The target is a ferritin, a member of the iron-storage protein family, from an unclassified Elusimicrobiota bacterium. The site is a largely helical surface together with a neighboring loop and a stretch near the C-terminus, and the 65-residue binder meets it with its first and third helices.

Target sequence: MLDKKLEKALGEQVVKEFYSAYLYLAMAGWFEEQVLPGLAKWMRTQAQEEGCHALMFFNYLCEKGVQPVLGAIDAPPAKFKSVTEVFRQVVEHERAVTASIHKIADLAVELRDHATKQALEWFIAEQVEEEASAEAMLRQAQRLEGDKALFLLDKEAGTRVFTLPAPLTGKI

Starting binder: SLQKMIKRSAKNIKKHIKNGKFSDKDKAELYSLIKQFQAVPESDQERAWWLIVDIFFVLIKGAND

A model of the two together, with the target as the first chain:
Amino acid sequence: MLDKKLEKALGEQVVKEFYSAYLYLAMAGWFEEQVLPGLAKWMRTQAQEEGCHALMFFNYLCEKGVQPVLGAIDAPPAKFKSVTEVFRQVVEHERAVTASIHKIADLAVELRDHATKQALEWFIAEQVEEEASAEAMLRQAQRLEGDKALFLLDKEAGTRVFTLPAPLTGKI
Amino acid sequence: SLQKMIKRSAKNIKKHIKNGKFSDKDKAELYSLIKQFQAVPESDQERAWWLIVDIFFVLIKGAND
């Protein structure tokens, strides 16, 4: 039986993960408008991964016998000042997601919910990689903003490919 | 495998729809999307993810309208 505080926090996390997908799709749309199709693809791939994260939390709740409460989702920003600003917002957003996941993990420990703590360990490790990836892109954007070499970043970003997360191909 | 994920997820989504308060229009749309999702071949991970996105948009909209 899942504690009601964890039910609520995990349900909110489903929507937060899906908001991440929504945000990254908006950023991808903006990159298309800037004629940066490689960066657009990079961001669409990120949105794909966030959609999978939402599904992972959703499946966990359902399999714990919980009906997830899926609250409303905000509209993401539609305009950005620069490539650097986009990635600054990505870093800030990923840090907020990490904090949210860490709060749920702390609550699971407090409540001695070993199954929920175990389920969250994958996400804790994933967020280390998400933050590192976002920070690397931010540093590249900062170096290349306004430079013709931005085309090289765009082409490199376009080589990104989507793969399903390992927990979705098996048990979470 | 993709097929294992699809089977697991489709089962959970169908249960959620049954237990929720969705309009007949939203249920019809969701079941159509789930049918497409269940038909995705192992080789087409991208199609599966787009269907997940579409399903979540309808689930969230339907839950809040």

All structures and outcomes here are computed predictions, with no experimental check. Substitutions are always in the binder.

The first step evaluates I to W at position 13, and this binder is predicted to bind far more weakly than the starting design. I13, on helix 1, rests against target F58, and with tryptophan there the binder cannot be placed reliably. The double ring may be too large for the space, though there is no trustworthy structure to confirm it.

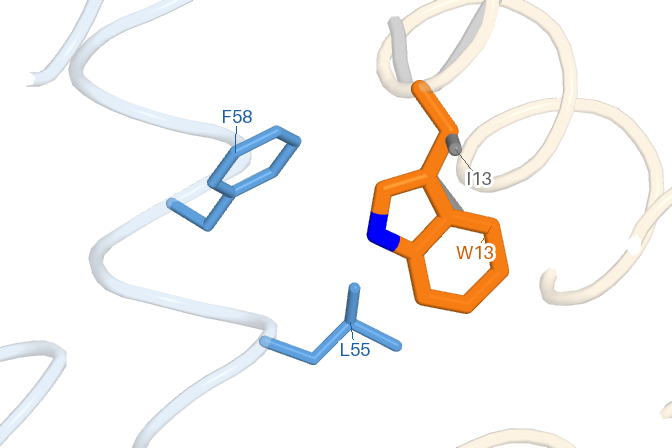
I to W at position 13, with the old side chain in gray, the new one in orange, and target L55 and F58 in blue. Only one of the repeated predictions is pictured each time, with dashes for its possible hydrogen bonds; the description keeps to bonds found in a majority of the models.

The predicted effect of F to L at position 57 is unfavorable. The phenylalanine, on helix 3, touches target F18 and Y22, whereas leucine reaches only F18. Elsewhere, target F162 trades binder W49 for Q45 as a partner. Leucine seems to fit this aromatic patch less well, and F57 stays.

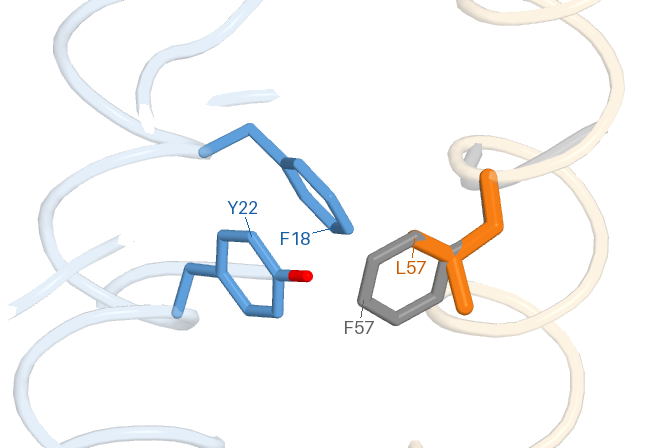
F to L at position 57, beside target F18 and Y22.

The V to I substitution at position 53 boosts predicted affinity and is carried forward. Both side chains sit against target F18 from helix 3, and binder N64 even loses a hydrogen bond to the backbone of target G71, so the contacts don't explain the gain. Isoleucine's extra carbon may fill the hydrophobic space more snugly.

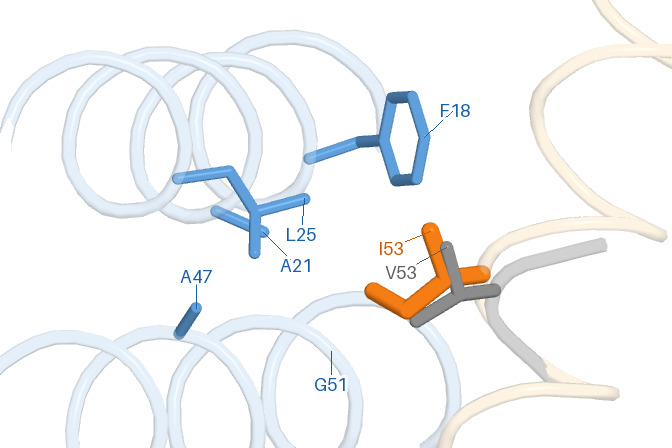
V to I at position 53, among target F18, A21, L25, A47 and G51.

If the best design so far is given R to L at position 8, it is expected to bind much less strongly. Leucine still touches target E63 from helix 1, but cannot replace arginine's salt bridge to it. Binder N12 also loses its hydrogen bond to E63, and binder N64 its bond to the backbone of target A72. The acidic side chain is probably left without the polar partners it needs.

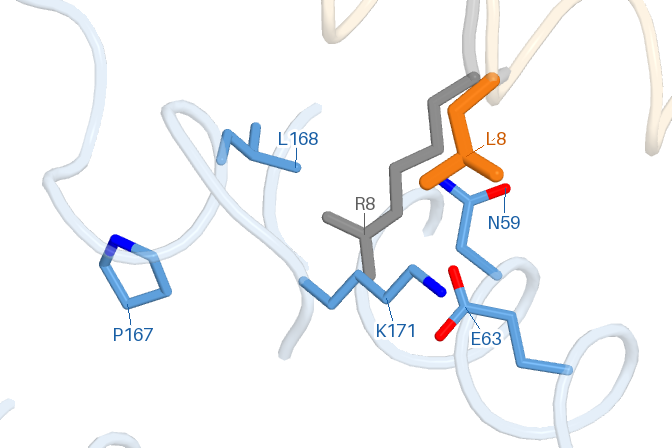
R to L at position 8, with target N59, E63, P167, L168 and K171.

For I to R at position 60, the modelled consequence for complex formation is a large loss. I60, on helix 3, lies against target F18 and L70, while the arginine variant has no dependable bound arrangement. The likely trouble is the cost of burying a charge between two nonpolar residues.

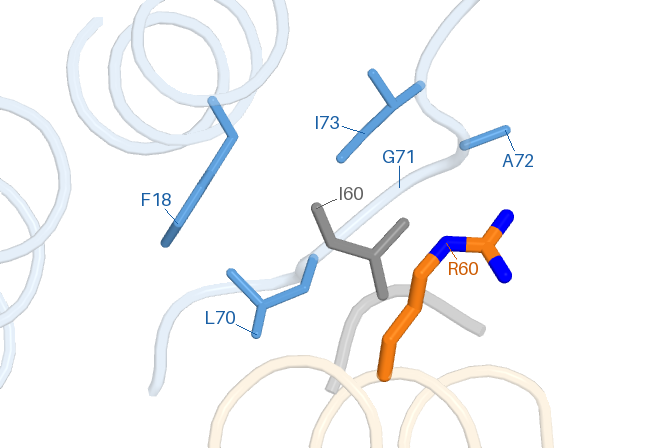
I to R at position 60, near target F18, L70, G71, A72 and I73.

For predicted binding, I to Q at position 52 is strongly detrimental. The isoleucine, also on helix 3, contacts target L55, and with glutamine the binder's placement becomes uncertain. An amide here would presumably give up water without getting hydrogen bonds in return from the leucine side chain.

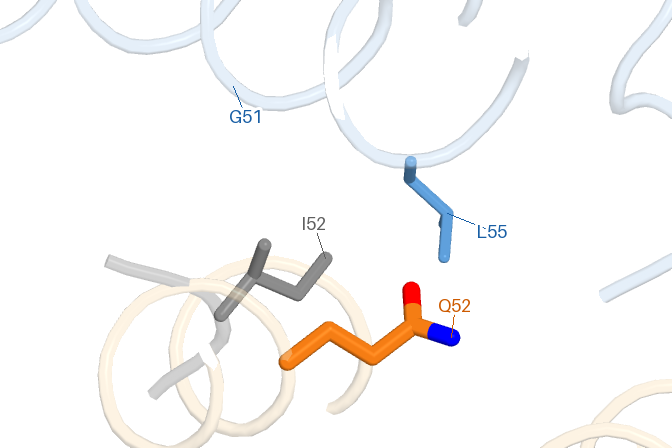
I to Q at position 52, opposite target G51 and L55.

This step evaluates K to R at position 4, and the binder is predicted to bind about as strongly as the best design so far. The lysine, early in helix 1, leans on target G170. Arginine only grazes target T169, while binder Q45 picks up contact with target L164. Swapping one positive side chain for another here appears to matter little, and K4 stays.

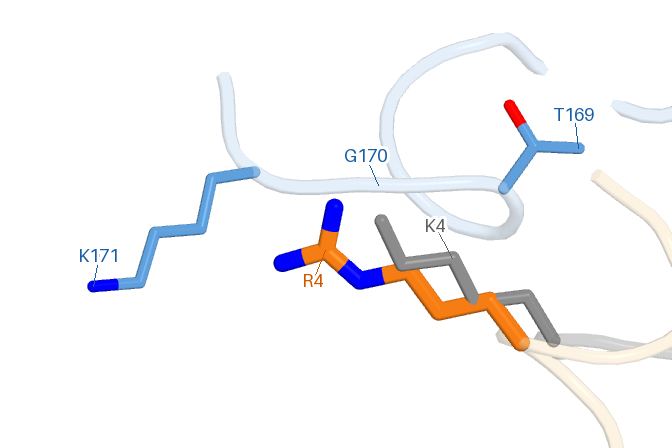
K to R at position 4, alongside target T169, G170 and K171.

The computed effect of H to F at position 16 is favorable, so it joins I53 in the best design so far. The histidine, on helix 1, touches target F58, Q67 and P68. Phenylalanine keeps those contacts and the backbone hydrogen bond with Q67, gives up the other hydrogen bond to Q67, and reaches target L70, which binder L59 stops touching. This mostly nonpolar corner seems to gain more from a hydrophobic ring than from histidine's polar interaction.

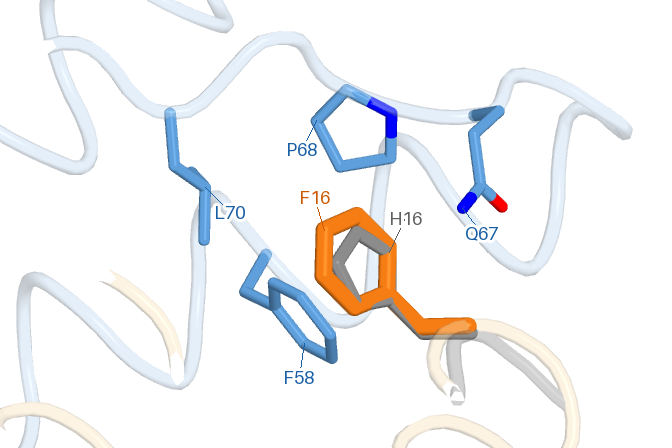
H to F at position 16, with target F58, Q67, P68 and L70.

The Q to M substitution at position 45 leaves predicted affinity about where it was. On helix 3, glutamine contacts target L164, and methionine adds target F162, while binder M5 also gains contact with L164. The extra packing brings no clear benefit, so Q45 is retained.

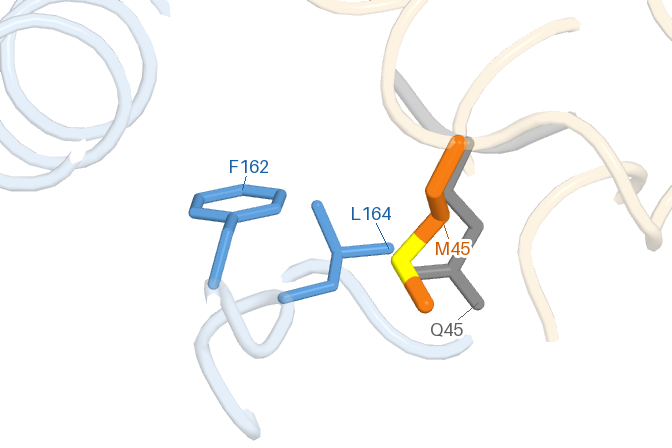
Q to M at position 45, next to target F162 and L164.

If the binder is given W to A at position 49, it is expected to bind far more strongly, and this becomes the best design so far. The tryptophan, on helix 3, lies against target Q48 and C52, whereas alanine touches Q48 and F162. Binder Q45 gains contact with target F162 and a hydrogen bond to the backbone of target L164, and binder M5 now meets L164 too. A plausible reading is that the bulky ring gets in the way, and removing it lets the target's C-terminal stretch settle against the binder.

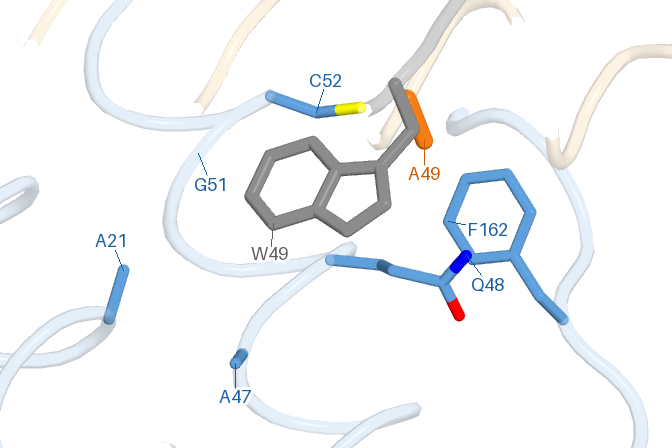
W to A at position 49, among target A21, A47, Q48, G51, C52 and F162.

For F to E at position 16, the predicted consequence for complex formation is a loss. Glutamate still touches target F58 but loses Q67, P68 and L70. Binder N19 takes up contact and a backbone hydrogen bond with Q67, while binder N64 loses its hydrogen bond to the L70 backbone and its packing against target G71. Taken with the histidine result, this suggests that the corner prefers a nonpolar ring, and F16 stays.

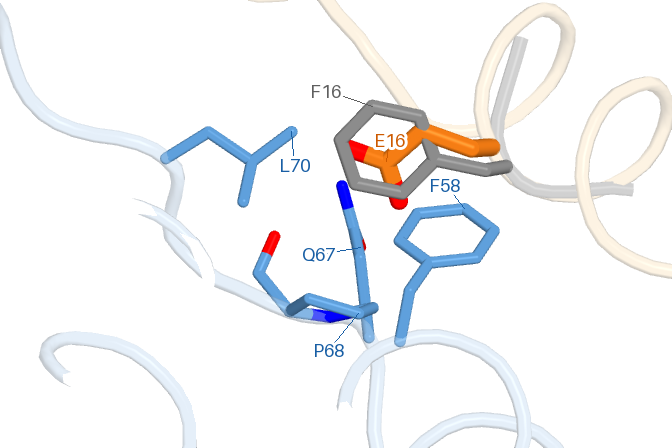
F to E at position 16, with target F58, Q67, P68 and L70.

Evaluating K to R at position 15 gives a binder predicted to match the best design so far, more or less. Lysine, on helix 1, just brushes target Q67, and arginine brushes both C62 and Q67. Neither engages the target much, which probably explains the indifference, and K15 is kept.

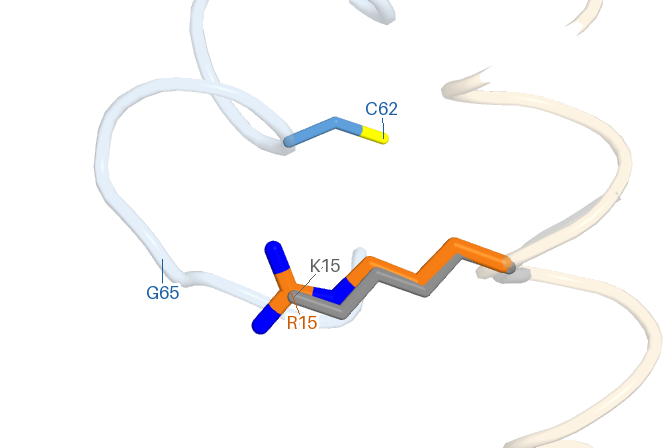
K to R at position 15, near target C62 and G65.

The computed effect of Q to K at position 45 is essentially null. Lysine keeps the contact with target F162 but loses both the packing against target L164 and the hydrogen bond to its backbone. That bond therefore looks dispensable, and is unlikely to be the main reason for the gain with A49. The substitution is not kept.

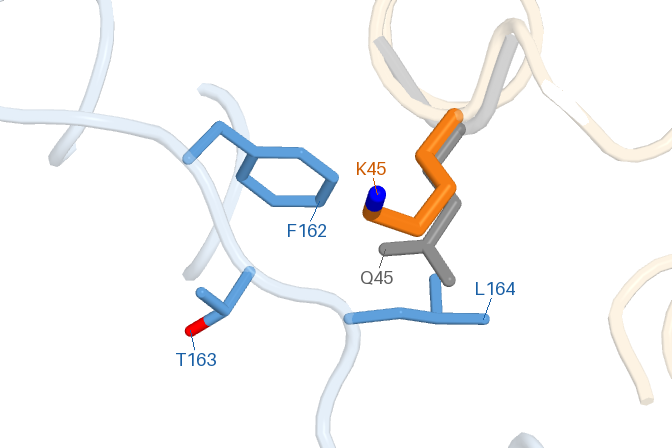
Q to K at position 45, beside target F162, T163 and L164.

The A to Y substitution at position 63 has little effect on predicted affinity. Alanine, near the end of helix 3, hardly reaches target L70, while tyrosine lies against V69 and L70. Binder R8 also gains a hydrogen bond to the backbone of target G170. The contacts don't show why these additions bring no advantage, and A63 remains.

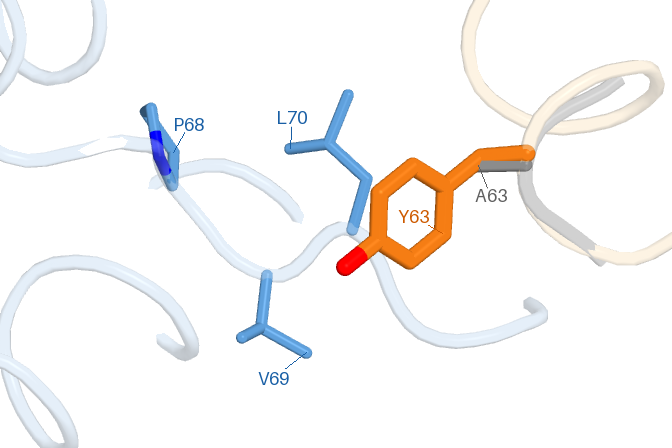
A to Y at position 63, alongside target P68, V69 and L70.

If the binder is given F to I at position 57, it is expected to bind about as strongly as before. Phenylalanine now touches target F18, Y22 and L25, and isoleucine only F18. Leucine also kept only F18 yet fared worse, so losing the ring or the Y22 contact cannot be the whole explanation there. Either isoleucine's different branching or the substitutions adopted since could account for the difference. F57 is retained.

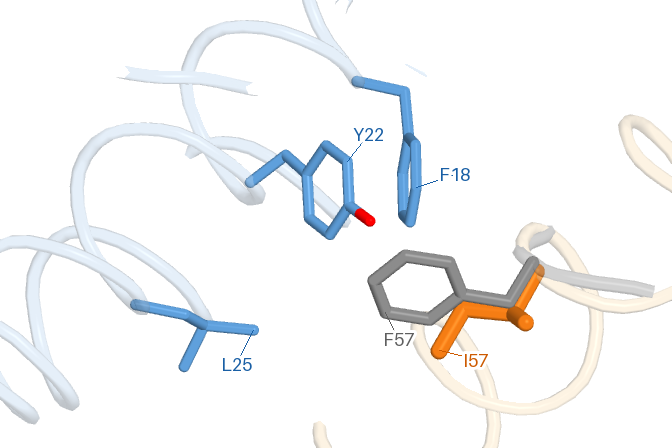
F to I at position 57, with target F18, Y22 and L25.

For predicted binding, Q to N at position 45 is about neutral. The shorter amide keeps target F162 but loses the contact and backbone hydrogen bond with target L164. As with methionine and lysine, the position appears tolerant, and glutamine stays.

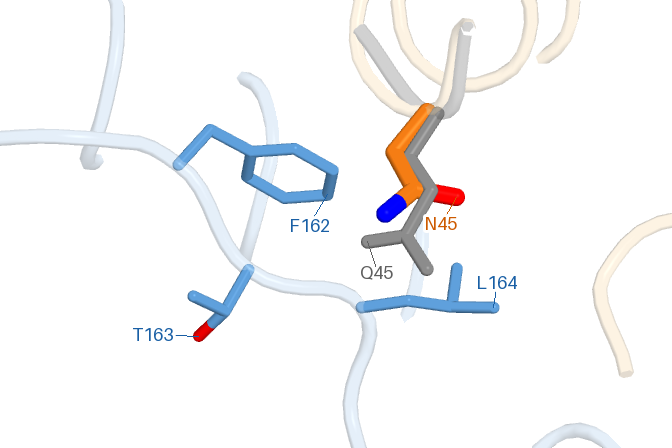
Q to N at position 45, next to target F162, T163 and L164.

The best design overall carries V to I at position 53, H to F at position 16 and W to A at position 49. It is predicted to bind far better than the starting design, and its interface is modelled with confidence.

Final binder: SLQKMIKRSAKNIKKFIKNGKFSDKDKAELYSLIKQFQAVPESDQERAAWLIIDIFFVLIKGAND

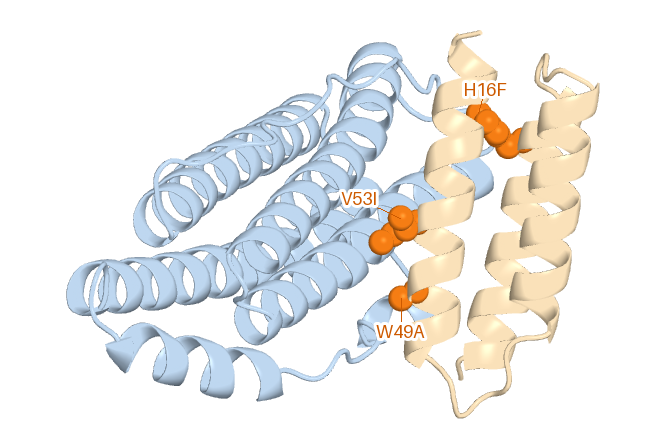
The whole final complex, with the target in pale blue, the binder in pale orange, and the side chains that differ from the start as orange spheres.

The predictions favor a hydrophobic face on binder helix 3: I52 against target G51 and L55, I53 against F18 and A47, and I60 against F18 and L70. Binder F56 lies in the middle of that face and N64 hydrogen bonds to the target loop's backbone, though neither is varied here. Position 49 does much better with alanine than with tryptophan, and position 57 accepts phenylalanine or isoleucine in the improved design.

On helix 1, they favor isoleucine at 13 against target F58, a nonpolar ring at 16 reaching P68 and L70, and arginine at 8 paired with E63. Binder positions 4, 15, 45 and 63 are indifferent to the substitutions tried. The changes they disfavor are tryptophan's bulk at 13 or 49, polar or charged side chains at 16, 52 or 60, loss of the salt bridge at 8 and, at least in the starting design, leucine at 57.